# Recognition of a Comamonas DUF2917 protein by an antibody Fv

The target was a DUF2917 domain-containing protein from Comamonas, and the starting design was an antibody Fv. All structures and binding outcomes here came from computation, not measurement.

Target sequence: MPLQAAGTVQALRIPKGRMAVLECQQGLLWLTQQDLLNDRFAEAGQRLHCPGPARLYLGAQGQAPALVRWVLLPPGSSTPA

Starting design: VH: EVQLVESGGGLIQPGGSLRLSCAASGLTDSNSYTSWVRQAPGKGLEWVSVIISRRRILYADSVKGRFTISRDNSKNTLYLQMNSLRAEDTAVYYCARSTLKSQSWGQGTLVTVSS VL: DIQMTQSPSSLSASVGDRVTITCQASQDISDFLNWYQQKPGKAPKLLIYDATSLATGVPSRFSGSGSGTDFTFTISSLQPEDIATYYCQQINKNPFTFGQGTRLEIK

Residues are numbered sequentially along each chain. The heavy chain lay against target Trp30, Thr32 and Tyr57 and the loop running from Gln34 to Asp39. The light chain followed the target from Gly7 to Arg13 and also reached Arg55. Each trial was compared with the parent sequence, the best design up to that point.

## Trial 1

Heavy serine 30 was changed to arginine and heavy tyrosine 33 to histidine. In CDR-H1, Ser30 had grazed target Leu37, while Tyr33 had packed on target Tyr57. The predicted outcome was no real change in binding. Arg30 remained peripheral and His33 kept the packing, suggesting that a smaller ring could serve. The parent was kept.

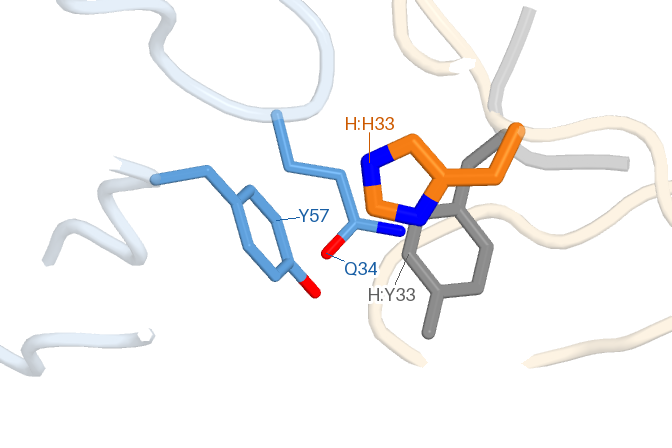
Heavy tyrosine 33 to histidine near target Gln34 and Tyr57, with the old side chain gray, the new one orange and target residues blue. Only one of the repeated predictions is pictured each time, with dashes for its possible hydrogen bonds; the description keeps to bonds found in a majority of the models.

## Trial 2

Heavy threonine 99 became isoleucine and light asparagine 94 became lysine. The backbone of Thr99 had hydrogen-bonded to target Gln34, and Asn94 to the backbone of target Gly7 and Val9. In the prediction, this binder fell far short of the parent. It had no reliable placement, so the cause was unclear, and both edits were dropped.

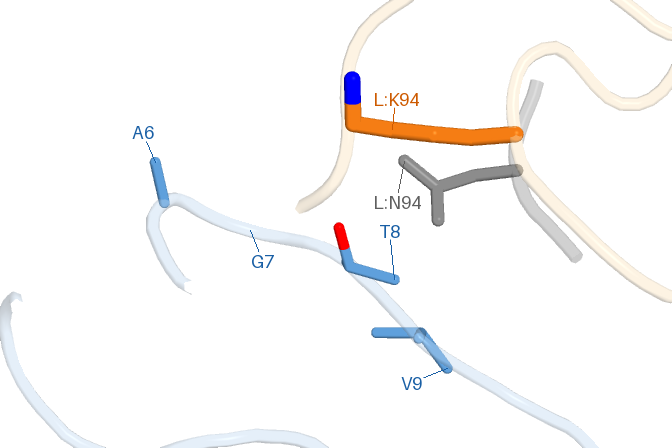
Light asparagine 94 to lysine, laid onto the parent's pose near target Gly7, Thr8 and Val9.

## Trial 3

Heavy leucine 58, which rested on target Val9 from CDR-H2, was changed to tryptophan. Predicted binding went down. No dependable pose emerged, though the indole may have been too bulky for the site. Leucine stayed.

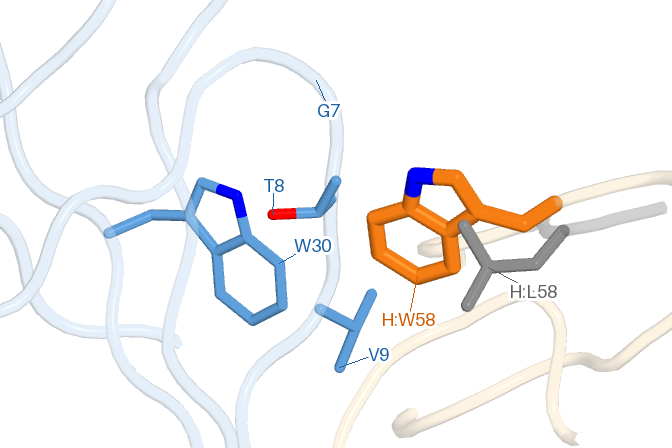
Heavy leucine 58 to tryptophan near target Val9 and Trp30.

## Trial 4

Heavy serine 30 became methionine and heavy serine 53 became histidine. Ser30 had only brushed target Leu37, whereas Ser53 had packed on target Thr32 and hydrogen-bonded to Asp39. As a result, predicted affinity was lost. The pose was uncertain; crowding at position 53 was plausible but could not be separated from the other edit. Neither was kept.

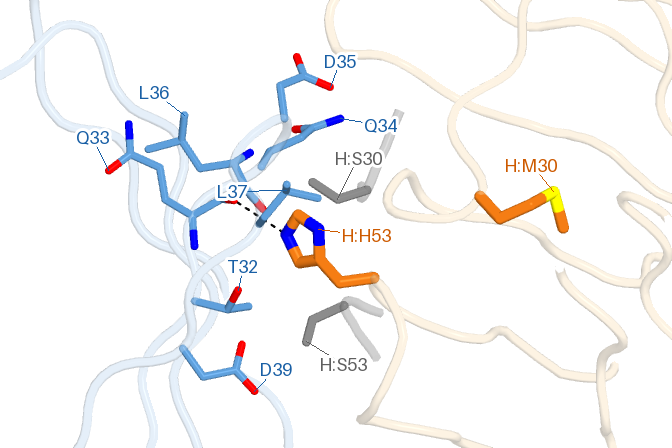
Heavy serine 53 to histidine and serine 30 to methionine near target Thr32, Leu37 and Asp39.

## Trial 5

Light lysine 93, which lay on target Thr8 from CDR-L3, was changed to tyrosine. The modelled binder became neither tighter nor weaker. Tyr93 only skimmed target Val9 and Gln10, suggesting that the lysine's packing had mattered little. The parent stood.

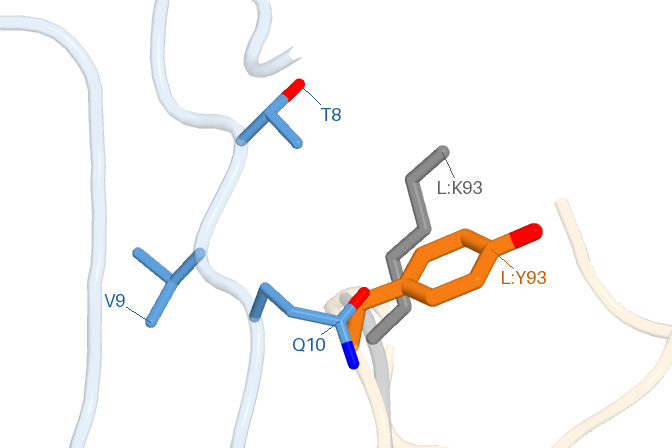
Light lysine 93 to tyrosine near target Thr8, Val9 and Gln10.

## Trial 6

Light aspartate 50 was changed to histidine. This CDR-L2 residue had formed salt bridges with target Arg13 and Arg55. The outcome was a large predicted loss of binding. The variant could not be placed with confidence, but a mostly neutral imidazole would be a poor substitute for a carboxylate beside arginines. Aspartate was retained.

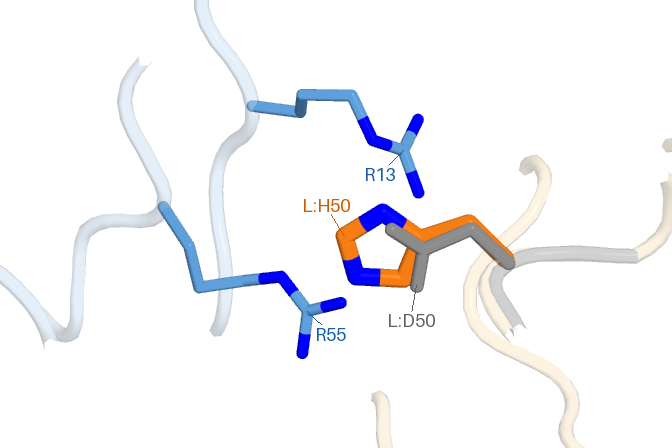
Light aspartate 50 to histidine, laid onto the parent's pose near target Arg13 and Arg55.

## Trial 7

Heavy isoleucine 52 became valine and light phenylalanine 32 became tryptophan. Ile52 had packed on target Tyr57, and Phe32 on target Ala11, Leu12, Arg13 and Arg55. This binder was predicted to perform like the parent. Both replacements preserved that packing, and Val52 added a backbone hydrogen bond to target Thr32. The chemistry had probably changed too little to matter, and neither edit was adopted.

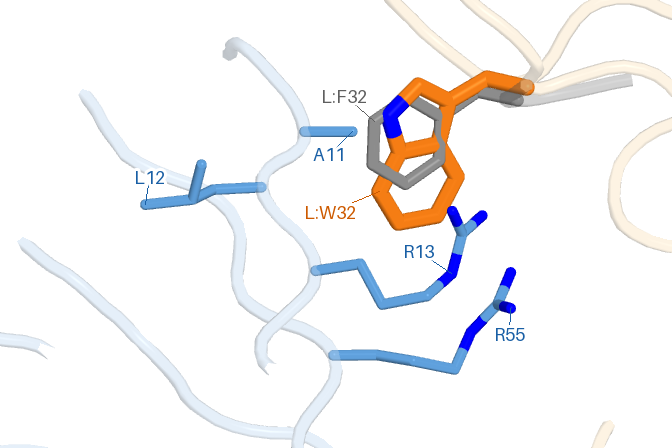
Light phenylalanine 32 to tryptophan near target Ala11, Leu12, Arg13 and Arg55.

## Trial 8

Heavy leucine 100, which packed on target Arg55 from CDR-H3, was changed to glycine. Computed binding was flat. Gly100 scarcely reached target Gln34, while heavy Asn31 gained contact with target Leu36. The leucine seemed dispensable, perhaps because other contacts compensated, but the parent was kept.

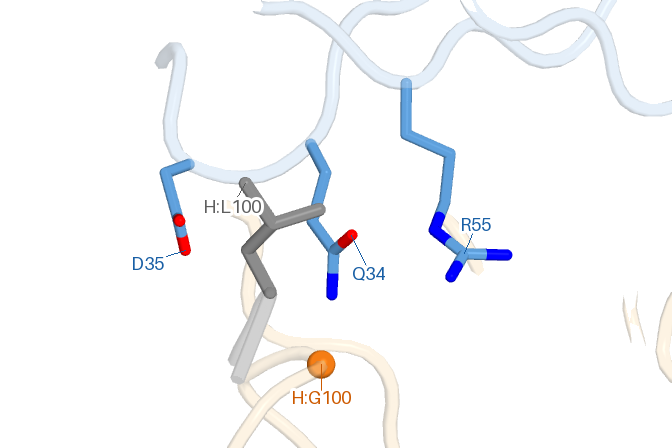
Heavy leucine 100 to glycine near target Gln34, Asp35 and Arg55.

## Trial 9

Light phenylalanine 32 was changed to aspartate. Its ring, in CDR-L1, had covered target Ala11, Leu12, Arg13 and Arg55. As a result, predicted affinity rose greatly. Asp32 gave up that packing for a salt bridge with Arg55, and light Ile91 settled against the same arginine. Alongside light Asp31 and Asp50, it completed an acidic cluster that probably suited this basic patch better than either aromatic ring had. The variant became the parent sequence.

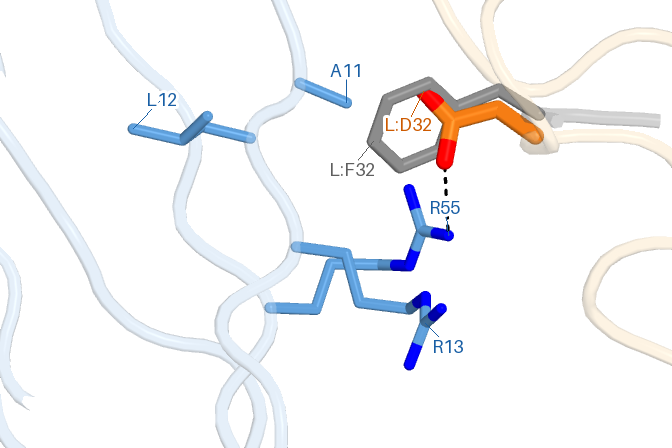
Light phenylalanine 32 to aspartate near target Ala11, Leu12, Arg13 and Arg55.

## Trial 10

Heavy arginine 56 was changed to isoleucine. In CDR-H2, it had packed on target Trp30, formed a salt bridge with Asp39 and hydrogen-bonded to Gln61. The binder became weaker in the prediction. Ile56 touched only Trp30, and although heavy Arg55 took up the salt bridge, heavy Ser53 lost its bond to target Asp39. The short, branched side chain apparently offered too little in return, and it was discarded.

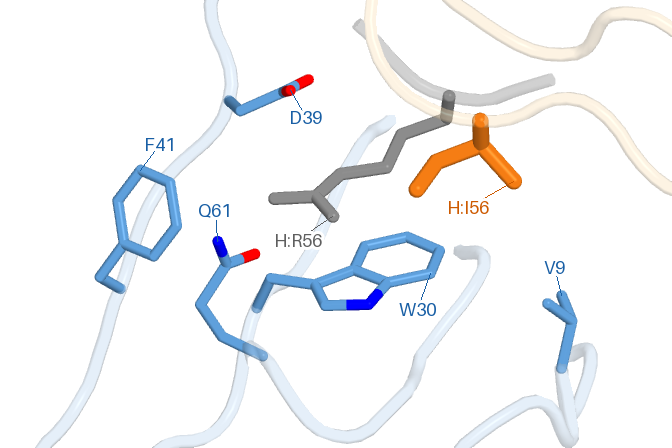
Heavy arginine 56 to isoleucine near target Trp30, Asp39 and Gln61.

## Trial 11

Heavy serine 53, which sat against target Thr32 and hydrogen-bonded to Asp39, was changed to methionine. The predicted outcome was a severe loss of binding. No trustworthy pose was found. Methionine lacks the hydroxyl and needs more room, so the site probably called for a small hydrogen-bond donor. Serine stayed.

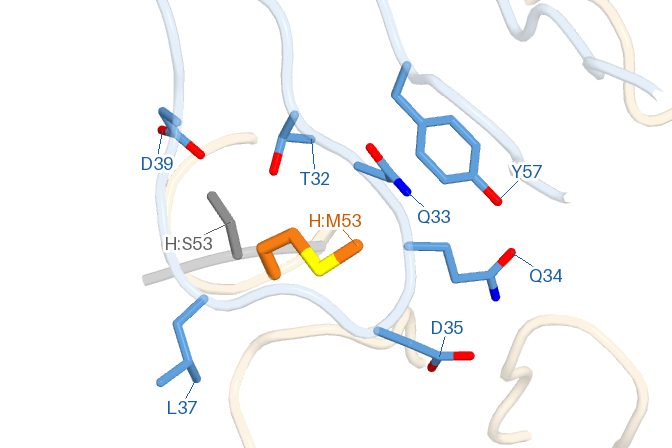
Heavy serine 53 to methionine near target Thr32, Leu37 and Asp39.

## Trial 12

Heavy asparagine 31 became tryptophan and heavy isoleucine 52 became leucine. Asn31 had lightly touched target Asp35 and Leu37, and Ile52 had packed on target Tyr57. The binder bearing both was predicted to outperform the parent. Trp31 made no lasting contact, while Leu52 reached target Val9 and Thr32 as well as Tyr57, and heavy Ser32 engaged target Asp35. Broader packing may have helped, though neither edit was tested alone. Both were carried forward.

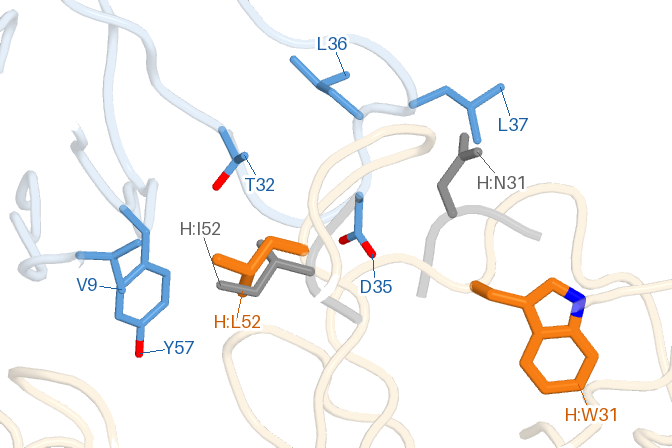
Heavy isoleucine 52 to leucine and asparagine 31 to tryptophan near target Val9, Thr32, Asp35 and Tyr57.

## Trial 13

Heavy arginine 56 was changed to methionine. It had lain on target Trp30 and Thr32, with a salt bridge to Asp39 and a hydrogen bond to Gln61. Predicted binding went up. Met56 gave up the polar links but spanned target Val9, Trp30 and Thr32, and heavy Arg55 also packed on Trp30. A long, flexible, nonpolar chain seemed to cover this surface as isoleucine had not, although that edit had been tried in a different parent. Methionine joined the parent sequence.

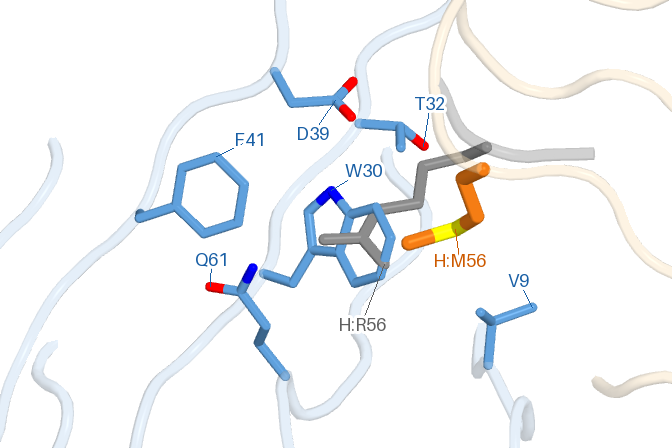
Heavy arginine 56 to methionine near target Val9, Trp30, Thr32 and Asp39.

## Trial 14

Heavy serine 32 and heavy serine 53 each became aspartate. Ser32 had grazed target Asp35, while Ser53 had packed on target Thr32 and hydrogen-bonded to Asp39. With these edits, computed affinity declined. Asp32 found no stable partner, and Asp53 lay on target Leu37, close to the like charge of Asp39. Repulsion from this acidic loop was a likely cause, and both edits were dropped.

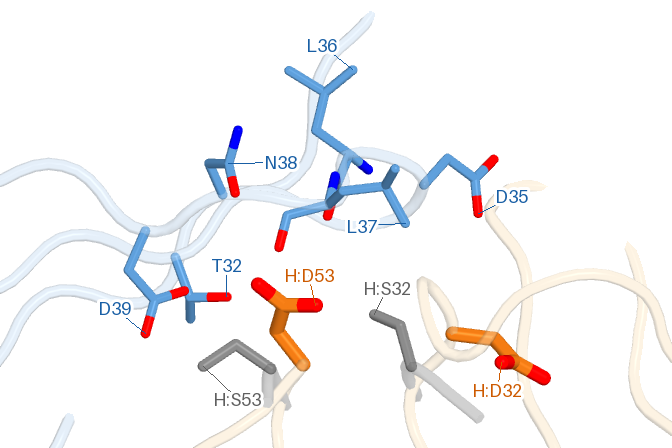
Heavy serine 53 to aspartate and serine 32 to aspartate near target Thr32, Asp35 and Asp39.

## Trial 15

Heavy leucine 58 became arginine and heavy serine 98 became threonine. Leu58 had packed on target Val9, and the backbone of Ser98 had hydrogen-bonded to target Gln34. The pair made a weaker predicted binder. Both contacts survived, and Arg58 added a bond to the backbone of target Gly7. Heavy Arg54 and light Ile91 lost hydrogen bonds while others formed, leaving no clear explanation. The parent stood.

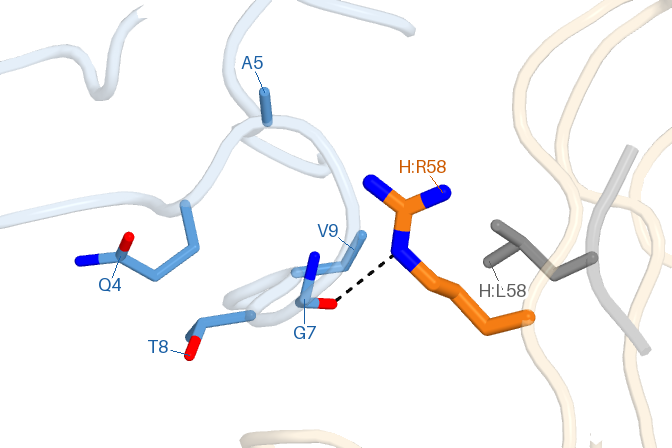
Heavy leucine 58 to arginine near target Gly7, Thr8 and Val9.

## Trial 16

Heavy tyrosine 33 was changed to asparagine. It had packed on target Gln33, Gln34, Arg55 and Tyr57, hydrogen-bonding to the backbone of Gln34 and Arg55. The outcome was no appreciable change in predicted binding. Asn33 hydrogen-bonded to Gln34 and Tyr57, perhaps offsetting the lost packing. As with histidine earlier, a smaller polar residue was tolerated, but tyrosine was kept.

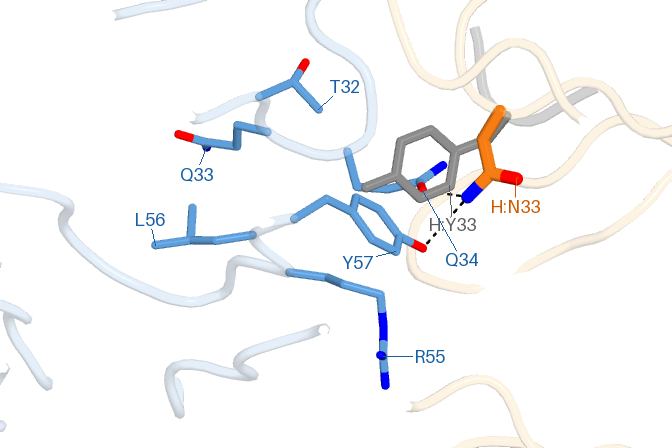
Heavy tyrosine 33 to asparagine near target Gln33, Gln34, Arg55 and Tyr57.

## Trial 17

Heavy threonine 99 became serine and light asparagine 94 became arginine. Thr99 had bonded through its backbone to target Gln34, and Asn94 to the backbone of target Gly7 and Val9. This binder was predicted to perform far below the parent. Both replacements lost those hydrogen bonds and made only glancing contact. That loss probably mattered, but as in trial 2 the two positions changed together, so neither could be singled out. The edits were discarded.

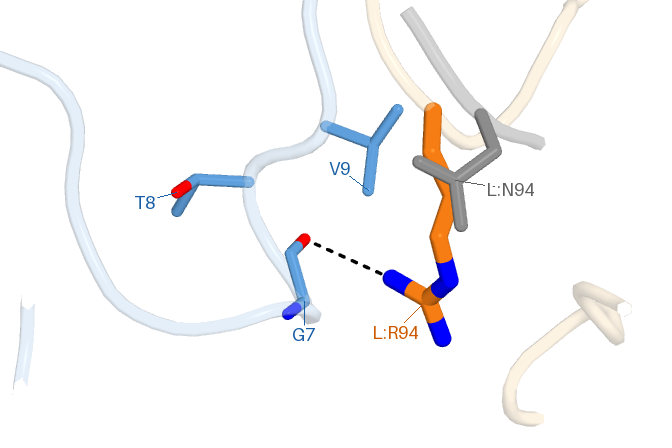
Light asparagine 94 to arginine near target Gly7, Thr8 and Val9.

## The resulting design

The best design came from trial 13. It carried light phenylalanine 32 to aspartate, heavy asparagine 31 to tryptophan, heavy isoleucine 52 to leucine and heavy arginine 56 to methionine. It was predicted to bind far better than the starting design, with a confidently modelled interface.

Final design: VH: EVQLVESGGGLIQPGGSLRLSCAASGLTDSWSYTSWVRQAPGKGLEWVSVILSRRMILYADSVKGRFTISRDNSKNTLYLQMNSLRAEDTAVYYCARSTLKSQSWGQGTLVTVSS VL: DIQMTQSPSSLSASVGDRVTITCQASQDISDDLNWYQQKPGKAPKLLIYDATSLATGVPSRFSGSGSGTDFTFTISSLQPEDIATYYCQQINKNPFTFGQGTRLEIK

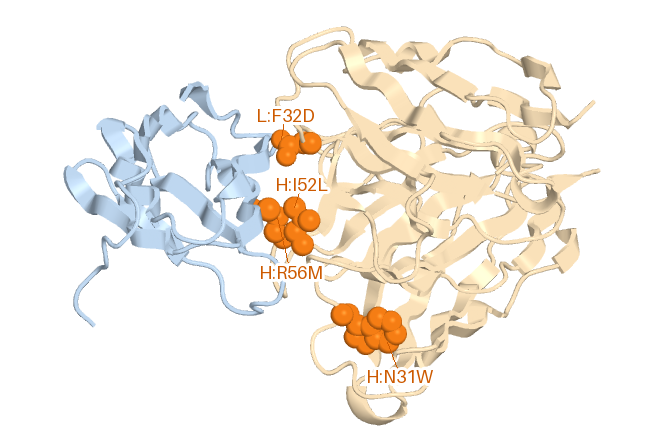
The final complex, with the target pale blue, the binder pale orange and side chains that differ from the start as orange spheres.

## What the target wanted from a binder

The predictions favored matching each patch with its own chemistry. Target Arg13 and Arg55 were met by aspartates at light 31, 32 and 50; an aromatic at 32 or histidine at 50 fared much worse. The surface formed by target Val9, Trp30, Thr32 and Tyr57 favored aliphatic packing from heavy Leu52, Met56 and Leu58, with isoleucine at 56 and tryptophan at 58 best avoided. Beside target Asp39, heavy 53 favored a small hydroxyl side chain, and every variant with bulk or negative charge there did worse.

The predictions also favored keeping heavy Thr99 and light Asn94 together, with their hydrogen bonds to target Gln34 and the Gly7 to Val9 backbone. Heavy 33, heavy 100 and light 93 tolerated the replacements tried, so touching the target did not in itself make a side chain essential.